# Side chains at the interface of a nanobody and an ArsR family regulator

The target is a bacterial DNA-binding transcriptional regulator of the ArsR family.

Target sequence: MPDPLSTTFAALADPTRRAILARLAQGQATVTELAEPFAMSLPTVSRHLTALEKAGLVVKTREAQWRPCRLETAPLRGVDDWLATYREFFEGRFDLLEQHLRTLTDPPKE

Starting binder, a nanobody, with residues numbered sequentially along the chain: QVQLVETGGGLVQPGGSLRLSCTASGFLFGYAVMTWYRQAPGKQRELVAVIAFAYGNTNYTDSVRGRFTISRDNTKNMVYLQMNSLKPEDTAVYYCNVWGSNSWGQGTQVTVSS

Every structure and every outcome below is computed: the effect of each sequence change is inferred from how a structure prediction model rates the interface, not from a measurement.

## CDR1, CDR2 and CDR3 at the target surface

The first mutant carries V33G and N59G, and its baseline is the starting binder. V33, in CDR1, rests against the target's A19 and F38. N59, in CDR2, uses its side chain to hydrogen-bond to the target's backbone at P37 and F38, and also lies against F38. In the event of V33G and N59G together, affinity for the target will probably decrease, and by a large margin. The model no longer settles on a trustworthy placement for the binder, so there are no new contacts to read. Glycine has no side chain, so a likely reason is that both the greasy contact and the hydrogen bond lose their source. The baseline stays as it was.

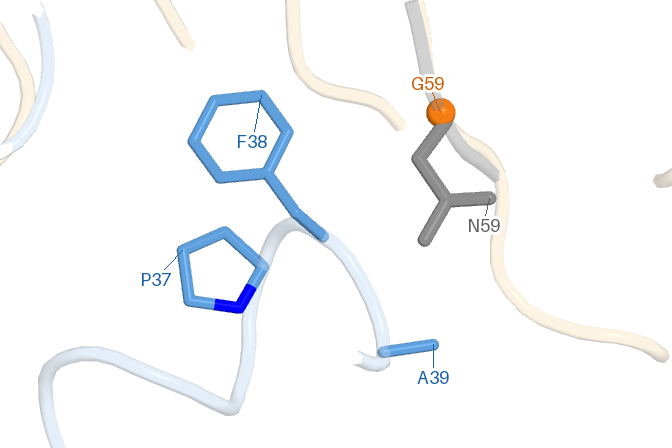
Close-up of N59G laid onto the earlier design's pose, with the old side chain in gray, the new one in orange and the target's P37, F38 and A39 in blue. These views use one predicted model apiece and draw its polar contacts as dashes; the text follows the consensus of the predictions, so the two can differ.

The second mutant pairs V98A with S101H, both in CDR3. In the baseline, V98 packs against the target's Q26, while S101 only grazes that same residue. Summary for V98A with S101H and predicted binding to the target: direction downward, and steeply. The binder's position becomes uncertain in the model. Alanine is smaller than valine and offers Q26 less surface, which may contribute, but the pair cannot tell us how much of the loss belongs to histidine. Neither mutation is kept.

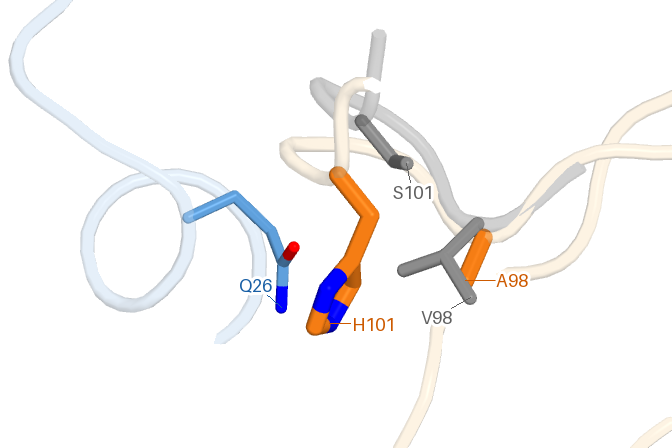
Close-up of V98A and S101H laid onto the earlier design's pose, beside the target's Q26.

Now consider V50I and N57A, both in CDR2. V50 sits against the target's P37 and F38. N57 makes only slight contact with T16 and F38. V50I with N57A is predicted to be strongly unfavorable for binding. Here too the model cannot place the binder with confidence. Isoleucine is greasy like valine but bulkier, so one possible reason is that the space facing P37 and F38 has little room to spare. The baseline is unchanged.

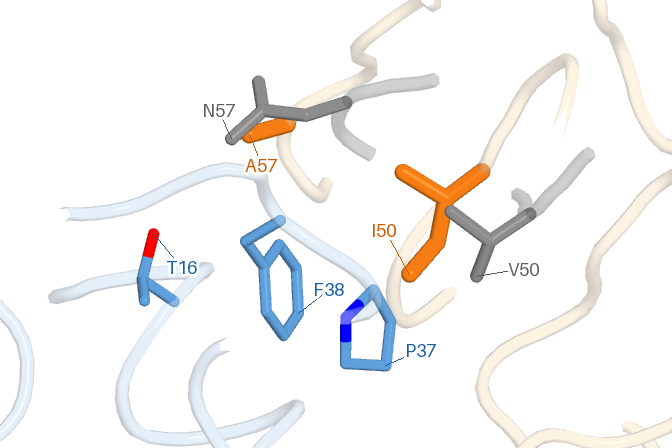
Close-up of V50I and N57A near the target's T16, P37 and F38.

The following mutant combines V33A in CDR1 with F53S in CDR2. V33 still covers the target's A19 and F38, and F53 brushes R18. Variant V33A plus F53S: a large loss in predicted affinity. No reliable arrangement of the two proteins comes out of the model. Alanine keeps valine's greasy character but is smaller, so weaker coverage of A19 and F38 is a reasonable guess. The starting binder remains the baseline.

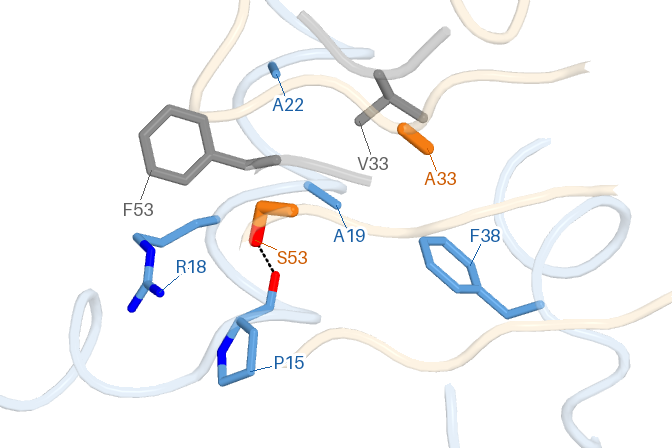
Close-up of V33A and F53S near the target's P15, R18, A19, A22 and F38.

## CDR2 positions 57 and 58, and their neighbors

Two adjacent CDR2 residues change in this mutant: N57L and T58L. N57 has its slight contact with the target's T16 and F38, and T58 has no steady contact at all. Following N57L and T58L, the target is predicted to be bound far better than by the baseline. L57 now packs against P15 and F38, and L58 grazes F38, although A52 gives up its own contact with F38. Leucine is greasy where asparagine is polar, which probably suits a surface made of proline and phenylalanine. The two mutations arrive together, so the gain belongs to the pair. Both carry forward, and this mutant is the new baseline.

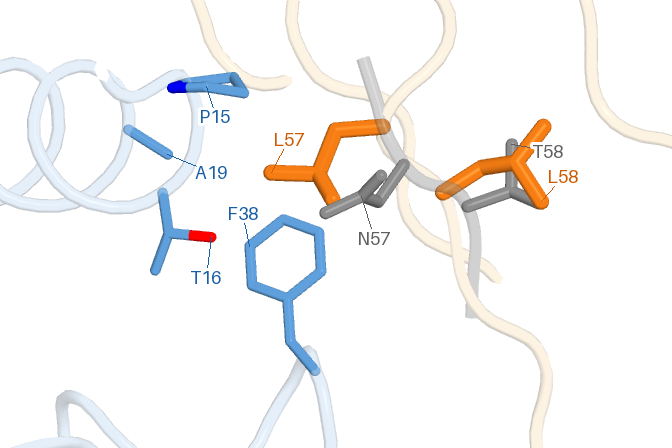
Close-up of N57L and T58L near the target's P15, T16, A19 and F38.

On that baseline, V33T in CDR1 is joined by S101D in CDR3. V33 packs against the target's A19 and F38, and S101 lightly touches Q26. In the event of V33T and S101D, predicted affinity will probably decrease sharply. The modelled pose is too uncertain to interpret. Threonine is close to valine in size but carries a polar hydroxyl, a likely poor match for A19 and F38. Aspartate's negative charge is a second candidate that this mutant cannot separate from the first. Both mutations are dropped.

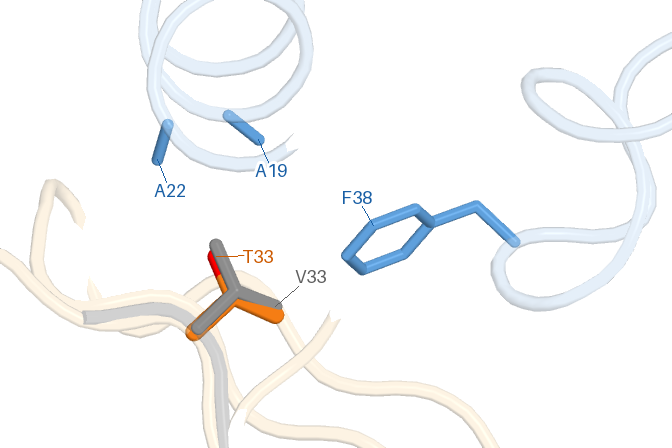
Close-up of V33T laid onto the earlier design's pose, near the target's A19, A22 and F38.

The mutant after that has L57G in CDR2 and V98P in CDR3. L57 lies against the target's P15 and F38, and V98 against Q26. Summary for L57G with V98P and predicted binding to the target: direction downward, by a large step. Confidence in the binder's placement is gone. Glycine removes the whole greasy side chain facing P15 and F38, which is probably part of the cost. The baseline keeps L57 and V98.

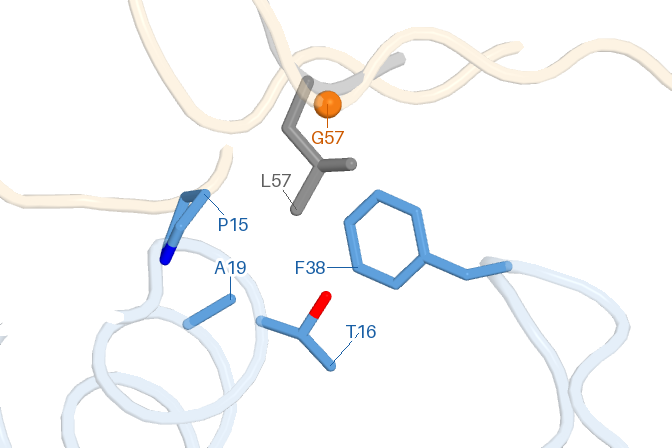
Close-up of L57G laid onto the earlier design's pose, near the target's P15, T16, A19 and F38.

## Y31, G100 and W99

This mutant brings Y31M in CDR1 and G100R in CDR3. Both old residues have only light contacts: Y31 with the target's A22, and G100 with R23 and Q26. Y31M with G100R is predicted to be very unfavorable for binding. The model offers no dependable pose. Arginine puts a positive charge close to the target's own R23, so repulsion between like charges is a plausible reason. The baseline does not move.

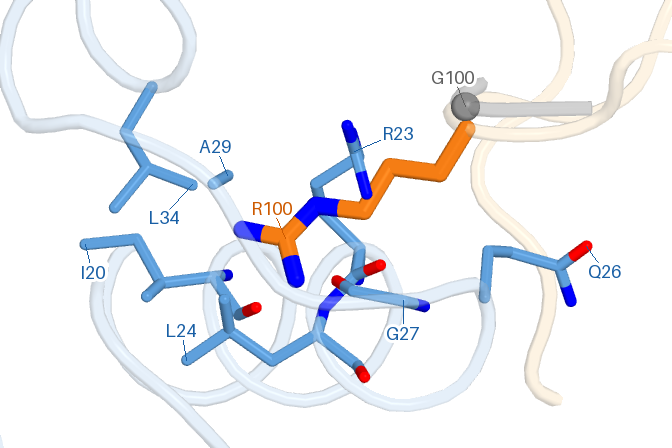
Close-up of G100R laid onto the earlier design's pose, near the target's R23, Q26 and L34.

W99 in CDR3 has the broadest set of contacts in the binder, lying against the target's R23, L34, P37 and F38. Here W99F is combined with L57R, which replaces the leucine against P15 and F38. Variant L57R plus W99F: a large predicted loss of affinity. The complex is no longer modelled with confidence. Phenylalanine is still aromatic but smaller than tryptophan, and arginine sets a charge against a greasy patch. Either change could be costly, and the pair does not say which matters more. Both are set aside.

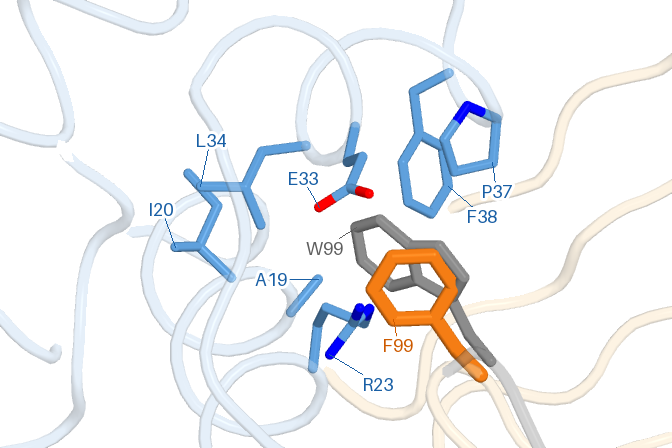
Close-up of W99F laid onto the earlier design's pose, near the target's R23, L34, P37 and F38.

The same two positions change again, this time as L57V and W99I. The old contacts are the same: L57 with the target's P15 and F38, and W99 with R23, L34, P37 and F38. Following L57V and W99I, the target is predicted to be bound far worse than by the baseline. The placement again falls below what can be trusted. Isoleucine is greasy but smaller than tryptophan and has no aromatic ring, so it probably covers less of this surface. L57 and W99 stay.

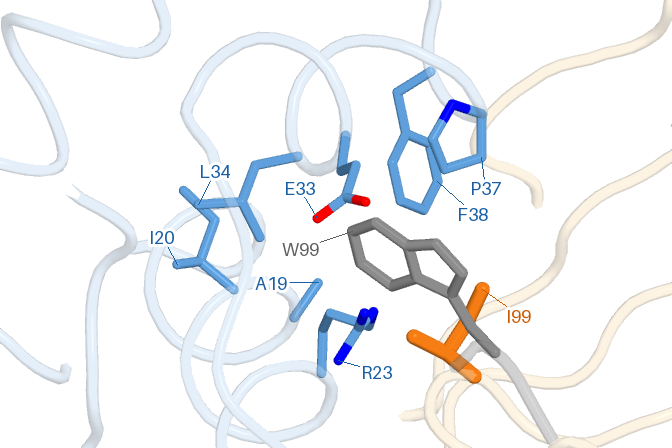
Close-up of W99I laid onto the earlier design's pose, near the target's R23, L34, P37 and F38.

Y31K in CDR1 now accompanies V50I in CDR2. Y31 skims the target's A22, and V50 packs against P37 and F38. In the event of Y31K and V50I, affinity will probably decrease, with a large predicted drop. No firm pose emerges. V50I has now fallen with two different partners, which fits the idea that extra bulk is unwelcome beside P37 and F38 but does not prove it. The baseline is retained.

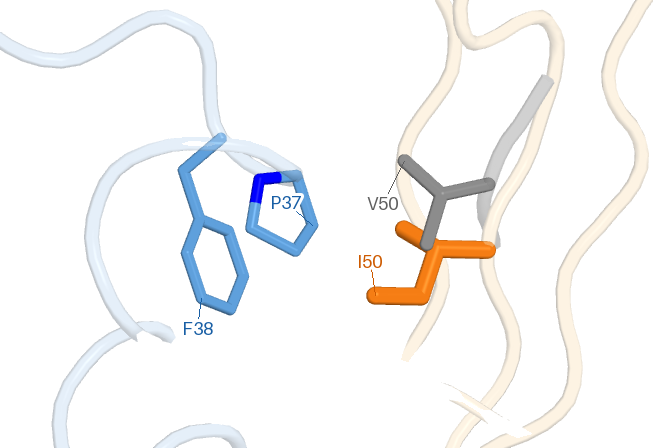
Close-up of V50I near the target's P37 and F38.

## F53 and the surface around R18 and A19

In the current baseline, F53 of CDR2 packs against the target's R18 and A19. This mutant changes it with F53I and adds V33L in CDR1, where V33 touches A19 and F38. Summary for V33L with F53I and predicted binding to the target: direction downward, and far. The model loses its grip on how the binder sits. Leucine is larger than valine, so crowding near A19 and F38 is one possible reason. Neither mutation is carried forward.

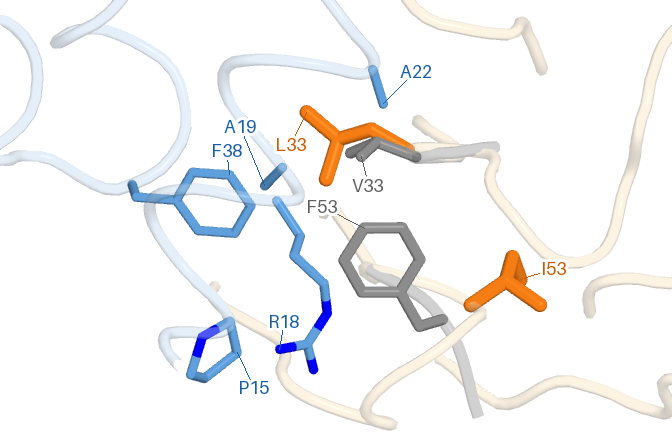
Close-up of V33L and F53I laid onto the earlier design's pose, near the target's R18, A19 and F38.

Next to be paired are Y31I in CDR1 and L57V in CDR2. Y31 has its light touch on the target's A22, and L57 its packing against P15 and F38. Y31I with L57V is predicted to be markedly unfavorable for binding. The resulting pose cannot be relied on. Valine is greasy like leucine but shorter, so it may not fill the space beside P15 and F38. The baseline holds.

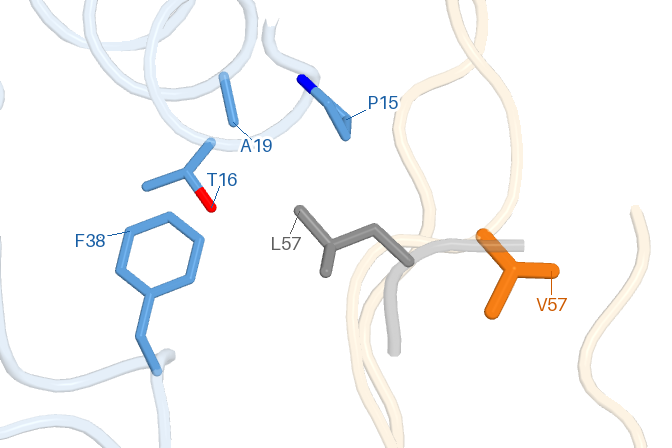
Close-up of L57V near the target's P15, T16, A19 and F38.

F53A in CDR2 is tested with S101G in CDR3. F53 packs against the target's R18 and A19, and S101 lightly touches Q26. Variant F53A plus S101G: a plain gain in predicted affinity. A53 has no steady contact with the target, and G101 still only brushes Q26. The contacts therefore do not explain the improvement, since one is lost and none is added. The pair shares the credit. Both mutations join N57L and T58L in the new baseline.

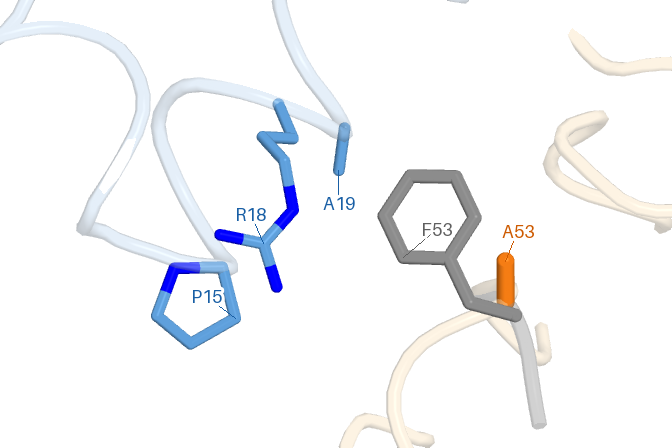
Close-up of F53A near the target's P15, R18 and A19.

## Y31, A32 and V33 of CDR1, with V50 and V98

Y31S in CDR1 comes with V98L in CDR3. Y31 grazes the target's A22, and V98 packs against Q26. Following Y31S and V98L, the target is predicted to be bound much worse than by the baseline. The binder's position is no longer well determined. Leucine is larger than valine, and a tight fit against Q26 could explain part of the fall. The baseline remains in place.

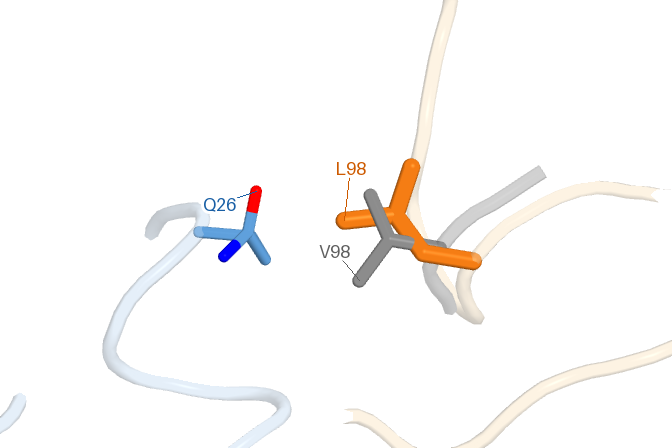
Close-up of V98L near the target's Q26.

Another mutant joins Y31R to V50Q. Y31 has the same faint contact with the target's A22, and V50 lies against P37 and F38. In the event of Y31R and V50Q, predicted affinity will probably decrease by a wide margin. The modelled complex is too unsure to show new contacts. Glutamine is polar and larger than valine, a doubtful match for proline and phenylalanine. Both mutations are discarded.

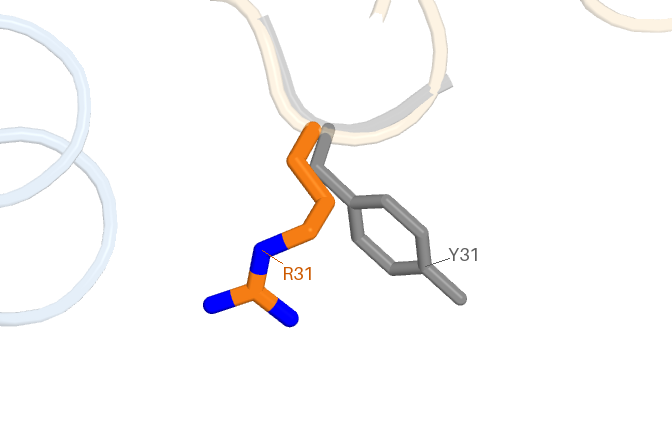
Close-up of Y31R laid onto the earlier design's pose, where no target residue is close enough to be drawn.

In A32G with V33A, two neighbors in CDR1 change. A32 has no steady contact with the target, while V33 packs against A19 and F38. Summary for A32G with V33A and predicted binding to the target: direction downward, with a large drop. The pose dissolves into uncertainty. V33A has now failed beside two different partners, consistent with alanine being too small to cover A19 and F38. The baseline keeps A32 and V33.

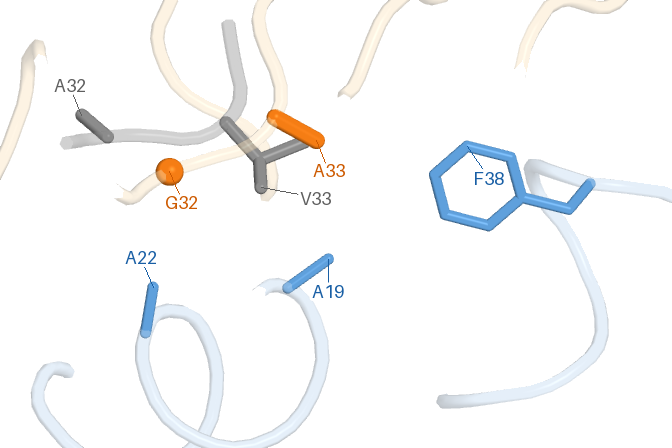
Close-up of V33A and A32G near the target's A19, A22 and F38.

Y31N in CDR1 is joined by V50S in CDR2. Y31 grazes the target's A22, and V50 packs against P37 and F38. Y31N with V50S is predicted to be unfavorable for binding, a plain step down rather than a collapse. This time the pose can be read. N31 still grazes A22, and S50 still touches P37 and F38 while its side chain gains a hydrogen bond to the backbone of P37. Elsewhere, however, L47 loses P37 and W99 loses F38. Serine is smaller and more polar than valine, so the new bond probably does not repay the greasy contact given up. The baseline stands.

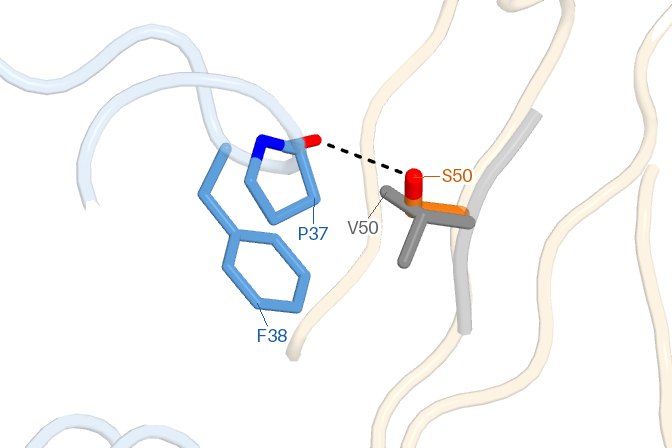
Close-up of V50S near the target's P37 and F38.

## The final binder

The best design overall is the starting binder with F53A, N57L, T58L and S101G. It is predicted to bind far better than the start, and the model is moderately confident in its interface. A52 is again in contact with the target's F38.

Final binder sequence: QVQLVETGGGLVQPGGSLRLSCTASGFLFGYAVMTWYRQAPGKQRELVAVIAAAYGLLNYTDSVRGRFTISRDNTKNMVYLQMNSLKPEDTAVYYCNVWGGNSWGQGTQVTVSS

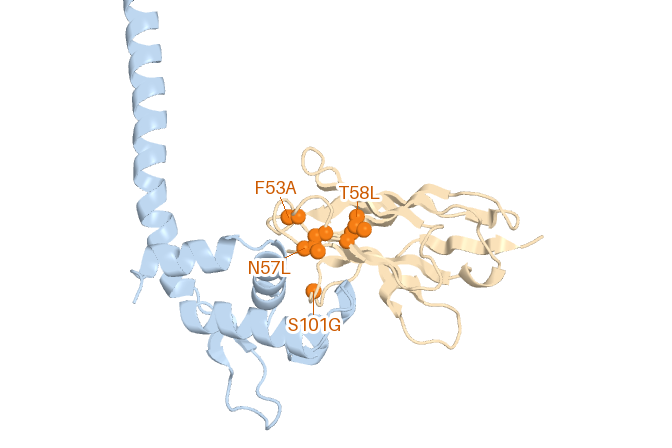
The whole final complex, with the target in pale blue, the binder in pale orange and the side chains that differ from the start shown as orange spheres.

## What this target wants from a binder

The predictions favor a greasy, closely fitted surface around the target's P37 and F38, reaching to P15 and A19. Every mutant here carried two mutations, so each lesson about a single position is a lead rather than a proof.

At position 33, valine is favored: glycine, alanine, threonine and leucine all came with large predicted losses. Position 50 also favors valine, since isoleucine, glutamine and serine all scored lower. Position 57 favors leucine against P15 and F38, with valine, glycine and arginine all falling from that baseline. Position 99 favors tryptophan, whose broad aromatic side chain neither phenylalanine nor isoleucine replaced. N59 is worth keeping for its side-chain hydrogen bond to the target's backbone, though it was tested only once. L47, against P37, was never varied.

Near Q26, valine is favored at position 98, and a small residue seems enough at position 101, where glycine was accepted. Arginine at position 100, close to the target's R23, is best avoided. At position 53, alanine is favored over phenylalanine even though it touches nothing steadily, a reminder that more contact does not always mean a better prediction. Y31 also looks worth keeping, but its contact is slight and its partners may explain the losses.

What to avoid, then, is charge or added polarity facing P15, P37 and F38, and any change of size at the valines that already fit.